Shaping a minibinder against a fungal cupin domain

The site on this cupin type-1 domain-containing protein from leotiomyceta poses a mixed chemical problem. It consists mostly of loops, in which tryptophans and smaller nonpolar residues lie among positively charged side chains. A binder has to cover the nonpolar surfaces while compensating any polar group that it cuts off from water.

The target sequence is: MTAIAPPEQYVLPATKYCPNNKMPVLIYRNVLPSPRTEKSAQEWIEKNGWLRAGIVWPAVYRRHFHPNVHECYAILSGSSEVLMGVGKLDEAETPESGASSQLGLLLTLREGDVIVHPAGTGHSNVSDEGRYRYLSFFPEGSPKWISENGDKPLRDNEDMWQLIKNVPMPQDPVTGGEGHLTRAWRAG

The starting minibinder, of 91 residues, is: SFYEKSPLLSLLPKKEYKKLIAIVAKFFPGRSLDRLELLLEAFIQAARSKKKEERIEQISDKFGMPEKDVREILKLVSAGLAASGVSGPKQ

A model of the two together, with the target as the first chain:
């Protein structure tokens, strides 16, 4: 019966090397049920039309994005600073005020959080506290994902924008069906 | 050293351990023991998976490692698991 708090929303503009998406990244804070085991978190997300992919992942320091699928993480333990919205060859931040909002965004993810990356969203870990571990999910029916580093200027890769545009709307992984995700992503 | 303290890796010949570290260093600069332990856990999961080829592809994509390097690490981890008396599923 407990209502789920609305997620944080972050719109990340395209950079020279990372397309990002006009639809926001969503972060549902501390929503995973206790205990936060691999099994319980997997079952909790998969009931909403997302399927687990891969292993229990540690921090992944490589900047990357997937232009052809949306991706959801469920954070099982620890915490991490994550850098969003930049590719390998982008300058992540400058020391000058305000520049970080132009080239990516630094956020903290913690045990219990669920984050949703729309297709094309750059992401990577930059720290690991307390053994950061997470599960990764893609919407059921997603194609085999493409992985990009952000090492080619976007002006030289027009097919990428077409891939991003064509990724279908998923269910909300936290609330199921139509929820905060679908409202936020249809508005963008 | 991490080699000597690892119950899994200490059973590998030093040459094979150095090979493992060289591959890891290409993709995870800084070489902290914490990061190596995290990578080892990931590769143990892959070595034990019934979907080994799928896990190789997923690890390759997630970490940005060529599949040949992922396969080499998995061979070394599998050898260490077998030497320790702990076996993963084979493809």
């Amino acid at each position: 019966m407990t209502a789920i708090a609305p997620p944080e929303q972050y719109v990340l503009p395209a950079t020279k090397y990372c397309p990002n998406n006009k639809m926001p990244v969503l972060i549902y804070r501390n929503v995973l049920p206790s205990p936060r085991t691999e099994k319980s978190a997997q079952e909790w997300i998969e009931k909403n039309g997302w399927l687990r992919a891969g292993i229990v992942w540690p921090a992944v320091y490589r900047r990357h994005f997937h232009p052809n699928v949306h991706e959801c993480y469920a954070i099982l333990s620890g915490s991490s600073e994550v850098l969003m919205g930049v590719g390998k060859l982008d300058e992540a931040e400058t020391p000058e005020s305000g520049a970080s909002s132009q080239l990516g965004l630094l956020l903290t993810l913690r045990e219990g959080d669920v984050i949703v990356h729309p297709a094309g969203t750059g992401h990577s870990n930059v720290s690991d506290e307390g053994r950061y571990r997470y599960l990764s999910f893609f919407p059921e029916g997603s194609p085999k994902w493409i992985s990009e580093n952000g090492d080619k200027p976007l002006r030289d890769n027009e097919d990428m924008w077409q891939l991003i545009k064509n990724v279908p709307m998923p269910q909300d992984p936290v609330t199921g069906g139509e929820g905060h995700l679908t409202r936020a992503w249809r508005a963008g | 050293s991490f080699y000597e303290k690892s119950p899994l890796l200490s059973l590998l010949p030093k040459k094979e351990y150095k090979k493992l570290i060289a591959i890891v260093a290409k993709f995870f600069p800084g070489r902290s023991l914490d990061r190596l332990e995290l990578l080892l856990e990931a590769f143990i999961q892959a070595a034990r998976s019934k979907k080994k080829e799928e896990r190789i592809e997923q690890i390759s994509d997630k970490f940005g490692m060529p599949e040949k390097d992922v396969r080499e690490i998995l061979k070394l981890v599998s050898a260490g698991l077998a030497a320790s008396g702990v076996s993963g599923p084979k493809q």

All structures and outcomes here are computed predictions, untested by experiment. Each variant is made from and compared with the baseline, the best design so far.

Swapped into the starting baseline, E57R does not appreciably alter predicted binding. Binder E57, on helix 3, forms a salt bridge with target K144, whereas arginine puts a like charge there. The tolerated reversal suggests that this pair contributes little, and E57 stays.

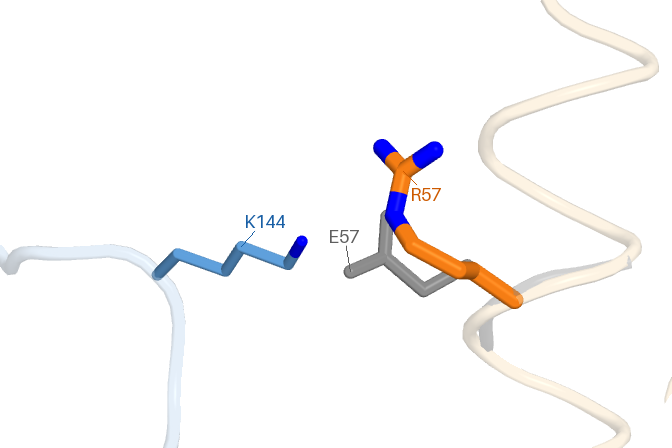
E57R beside target K144, with the old side chain gray, the new one orange and target residues blue. Each close-up shows one of several predicted models, with close polar atoms joined by dashes; the text follows the consensus of the predictions, so the two can differ.

With D61N+K62L, predicted binding comes out far stronger than for the baseline. Binder K62 lies against target W57 and V60, with a salt bridge to E71 and hydrogen bonds to Y73 and R62. Leucine gives up those polar links, keeps the packing and adds target H64. Binder N61 retains a backbone hydrogen bond to target R62, loses the hydrogen bond to W145 while still touching it, and reaches S147. Leucine plausibly costs less to bury than lysine, although the edits are not separated. Both carry forward.

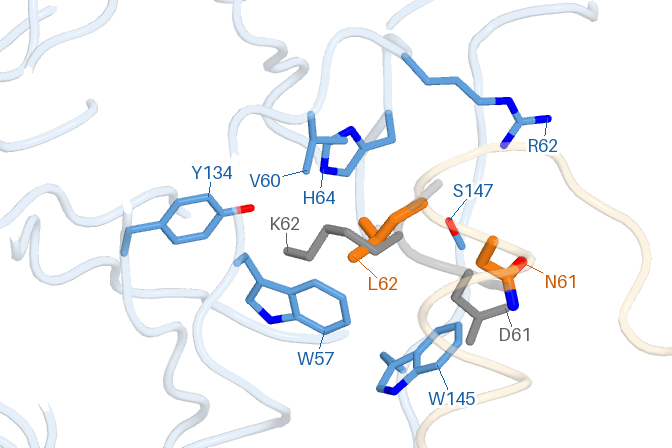
D61N+K62L among target W57, V60, R62, H64, W145 and S147.

The Q45V+N61L variant is dropped, as it is predicted to bind far worse. In the baseline, binder Q45 on helix 2 rests on target I55 and V56 and hydrogen-bonds to the V56 backbone, a bond that valine's side chain cannot make. Binder position 61 also loses its amide. The variant cannot be placed reliably on the target, so the cause remains uncertain.

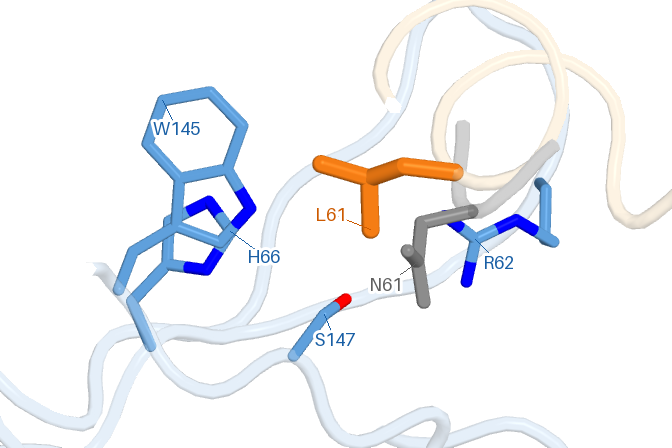
N61L with target R62, H66, W145 and S147.

Introduced into the baseline, L62K+G64D severely impairs predicted binding. The restored lysine regains its links to target E71, Y73 and R62 and adds a hydrogen bond to Y134, but leaves H64. In the adjoining binder loop, D64 presses against target R62, which glycine only grazes. The added polar contacts may not repay the cost of burying charge, and replacing glycine may also strain the loop.

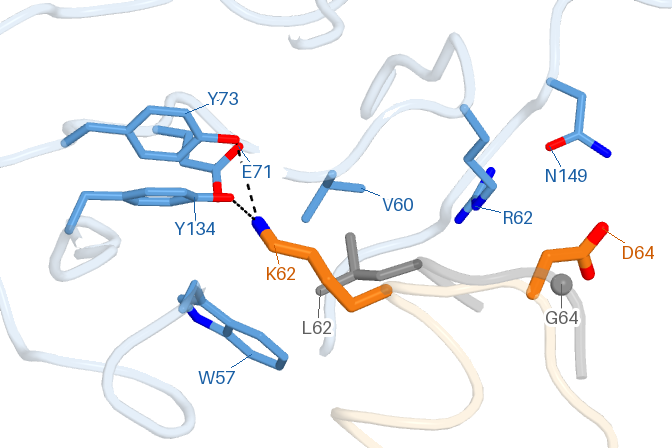
L62K+G64D amid target W57, V60, R62, E71, Y73 and Y134.

With R35N, computed binding is stronger than for the baseline. Binder R35 leans on target Y61, while asparagine instead hydrogen-bonds to target D128. Nearby on helix 2, binder D34 and E37 both gain salt bridges to target R131, although binder E41 loses its bridge to target R133. Removing a long, positive side chain may help this helix settle beside the target arginines. R35N joins the baseline.

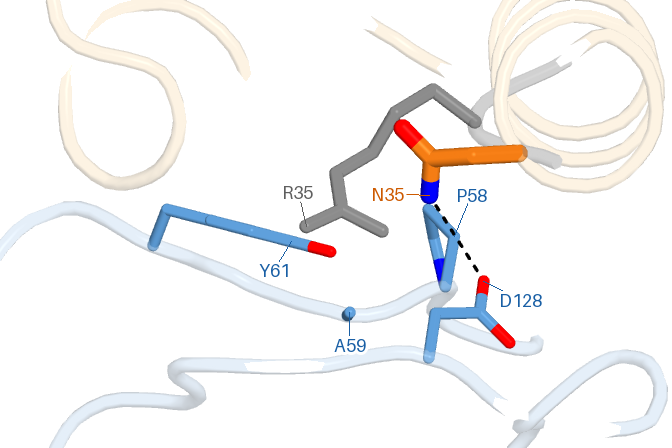
R35N near target P58, A59, Y61 and D128, with the old binder laid onto the new pose.

The L62E+F63E variant is rejected, with far weaker predicted binding. Binder E62 keeps leucine's packing partners and hydrogen-bonds to target H64, but brings negative charge close to target E71. Binder F63 covers target W57 and P58, whereas E63 touches only V60, and binder Q45 loses its packing as well. Two carboxylates probably suit this largely nonpolar patch poorly.

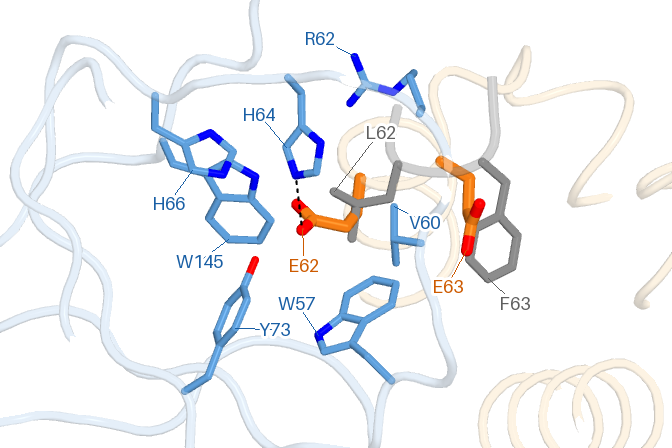
L62E+F63E with target W57, V60, R62, H64 and Y73.

Placed in the baseline, D34N+R55L leaves predicted binding about the same. Binder N34 still lies against target R131, with a hydrogen bond replacing the salt bridge. Binder L55 keeps arginine's contact with target G54 and adds I55. Either both edits are mild or their effects cancel, and neither is kept.

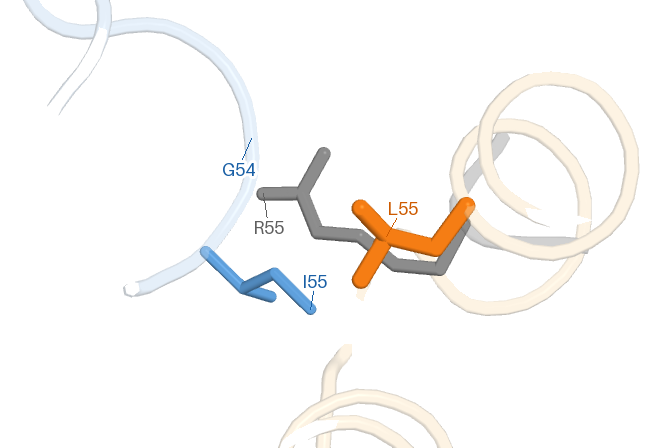
R55L beside target G54 and I55.

With F2D+E57R, modelled binding comes out far weaker than for the baseline. Binder F2, in a loop, rests against target R131, but aspartate finds no lasting contact, and the salt bridge from binder D34 to that arginine disappears. Binder R57 again faces target K144. Since E57R alone makes little difference in the starting design, suspicion falls on F2D, though it is not tested alone.

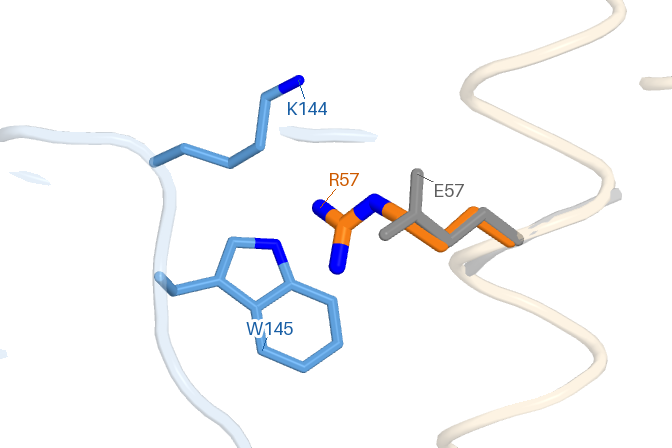
E57R near target K144 and W145.

The D34W variant is discarded because it is expected to bind far worse. Aspartate both touches target R131 and pairs with its charge, while tryptophan makes no stable target contact. Binder F2 also loses target R131, and binder L39 loses target P58. Given that asparagine appears tolerable here, bulk or the loss of a polar partner for the arginine is a likelier cause than loss of charge alone.

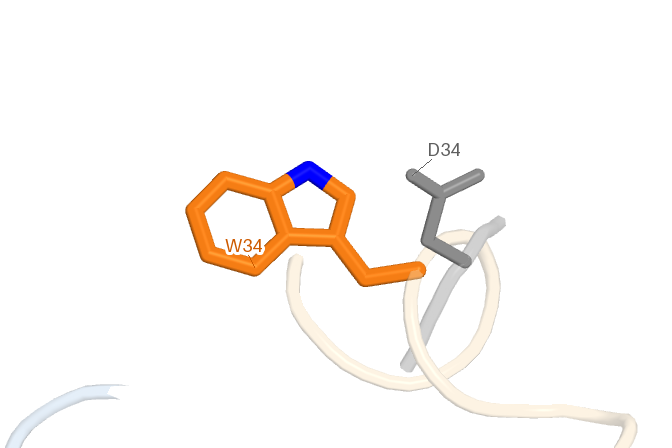
D34W, with the old binder laid onto the new pose and no target residue near enough to draw.

Swapped into the baseline, E57D has little effect on computed binding. The shorter acid preserves the salt bridge to target K144. Together with the earlier charge reversal, this suggests a permissive position, and the baseline keeps glutamate.

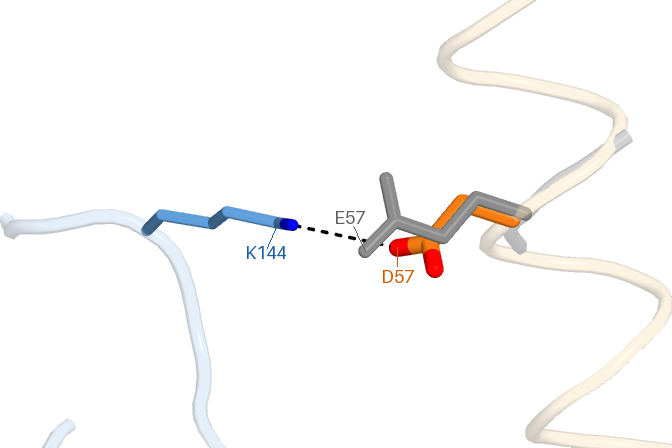
E57D beside target K144.

With R55Q, predicted binding is about equal to that of the baseline. Glutamine, like leucine before it, keeps the contact with target G54 and adds I55. Binder E41 also regains its salt bridge to target R133. These extra contacts bring no evident benefit, so the edit is not carried forward.

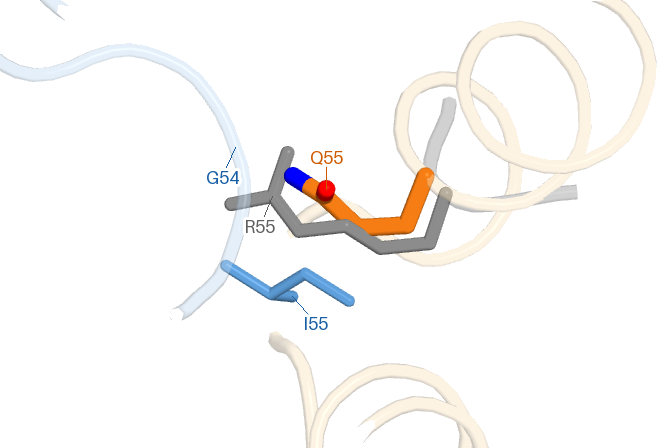
R55Q beside target G54 and I55.

The E37R+L62S variant is dropped, its predicted binding being far poorer. Binder R37 forfeits glutamate's salt bridge to target R131 and finds no steady partner, and binder F2 and D34 let go of the same arginine. Binder S62 trades leucine's packing against target W57, V60 and H64 for hydrogen bonds to the target backbone at A59, Y61 and R62. Two regions change at once, so the loss cannot be assigned to either.

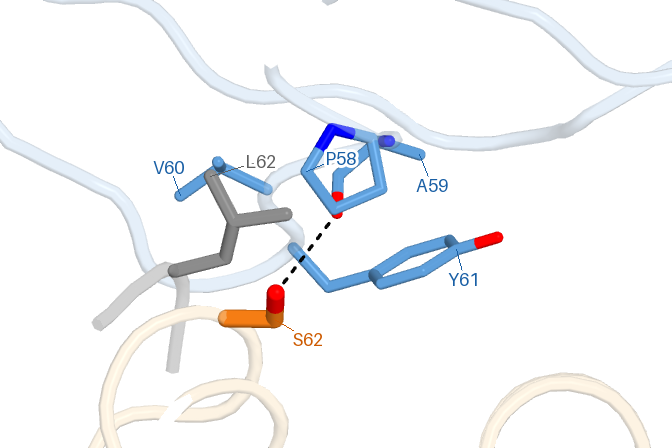
L62S near target P58, A59, V60 and Y61, with the old binder laid onto the new pose.

Introduced into the baseline, L38F sharply weakens predicted binding. Binder L38 lies against target R131 and R133, whereas phenylalanine contacts target P58 instead. Binder F2 and D34 again lose target R131, suggesting that the larger ring disturbs the whole group around this arginine.

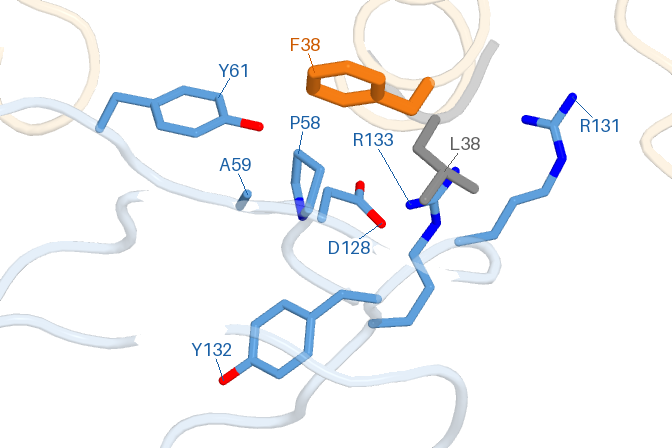
L38F among target P58, Y61, D128, R131 and R133.

With L38I, modelled binding comes out weaker than for the baseline, a smaller loss than with phenylalanine. Isoleucine retains target R131 but exchanges R133 for P58, and binder N61 loses a hydrogen bond to target S147. Leucine and isoleucine are equal in size, so the position of the branch seems to matter. Leucine stays.

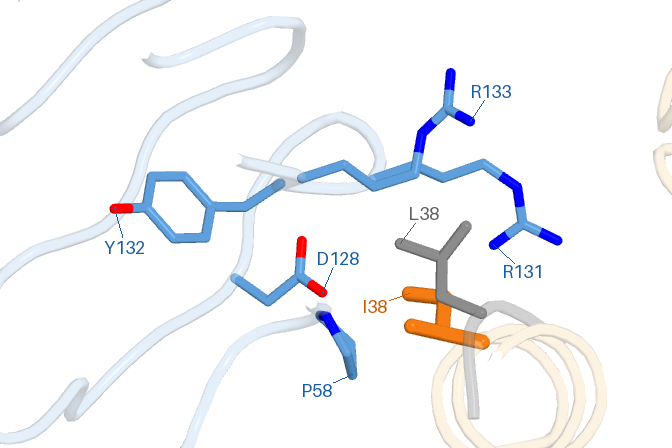
L38I among target P58, D128, R131, Y132 and R133.

The F2Q+Q45I variant is set aside, as it is predicted to bind far worse. It removes both the binder ring that rests on target R131 and the amide that bonds to the backbone of target V56. No dependable bound arrangement emerges, so either loss could be responsible.

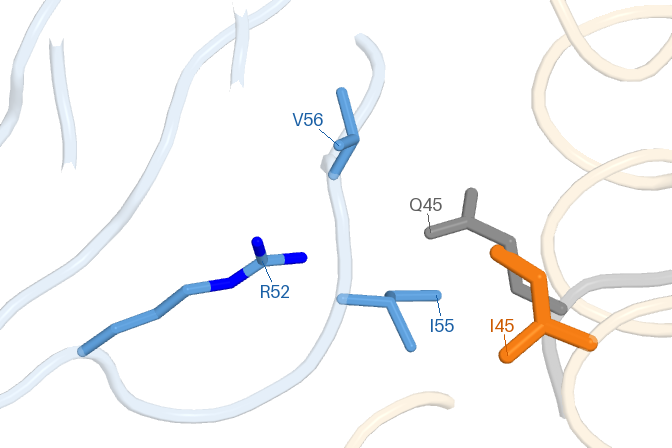
Q45I near target R52, I55 and V56, with the variant laid onto the earlier design's pose.

Placed in the baseline, L39F+Q45I greatly impairs predicted binding. Binder L39 ordinarily touches target P58, and binder Q45 holds target I55 and V56, but the variant's placement is too uncertain to read new contacts. Every variant replacing Q45 with a branched nonpolar residue shares this result. That points to its hydrogen bond, although a second edit is always present.

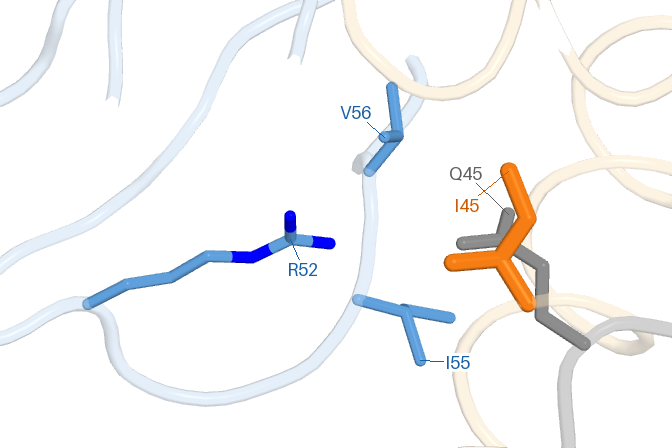
Q45I with target R52, I55 and V56, the variant again laid onto the earlier design's pose.

The best design overall is R35N+D61N+K62L, which has a confidently modelled interface and is predicted to bind far better than the start.

Its sequence is: SFYEKSPLLSLLPKKEYKKLIAIVAKFFPGRSLDNLELLLEAFIQAARSKKKEERIEQISNLFGMPEKDVREILKLVSAGLAASGVSGPKQ

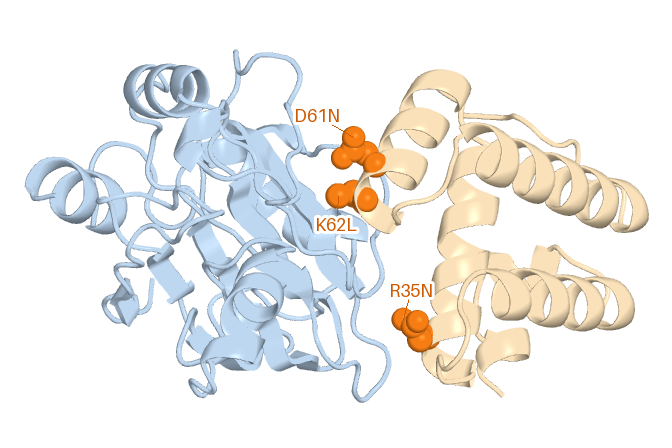
The whole final complex, with the target pale blue, the binder pale orange and side chains that differ from the start as orange spheres.

The predictions favor a binder that covers the patch around target W57, P58 and V60 with nonpolar side chains, here L62 and F63, with neutral N61 alongside at target W145 and S147. They also favor glutamine at binder position 45, where it can bond to the target backbone. These preferences all rest on paired edits. Around target R131 and R133, single edits support leucine at binder position 38, a small polar residue at 34, and asparagine at 35 to reach target D128. Binder F2 and E37 appear to complete this group with a ring and a negative charge.

Binder positions 55 and 57 tolerate the substitutions tried. The designs predicted to bind best avoid charge at binder positions 62 and 63, large rings at 34 and 38, and branched nonpolar residues at 45, and they keep the contacts around target R131 intact.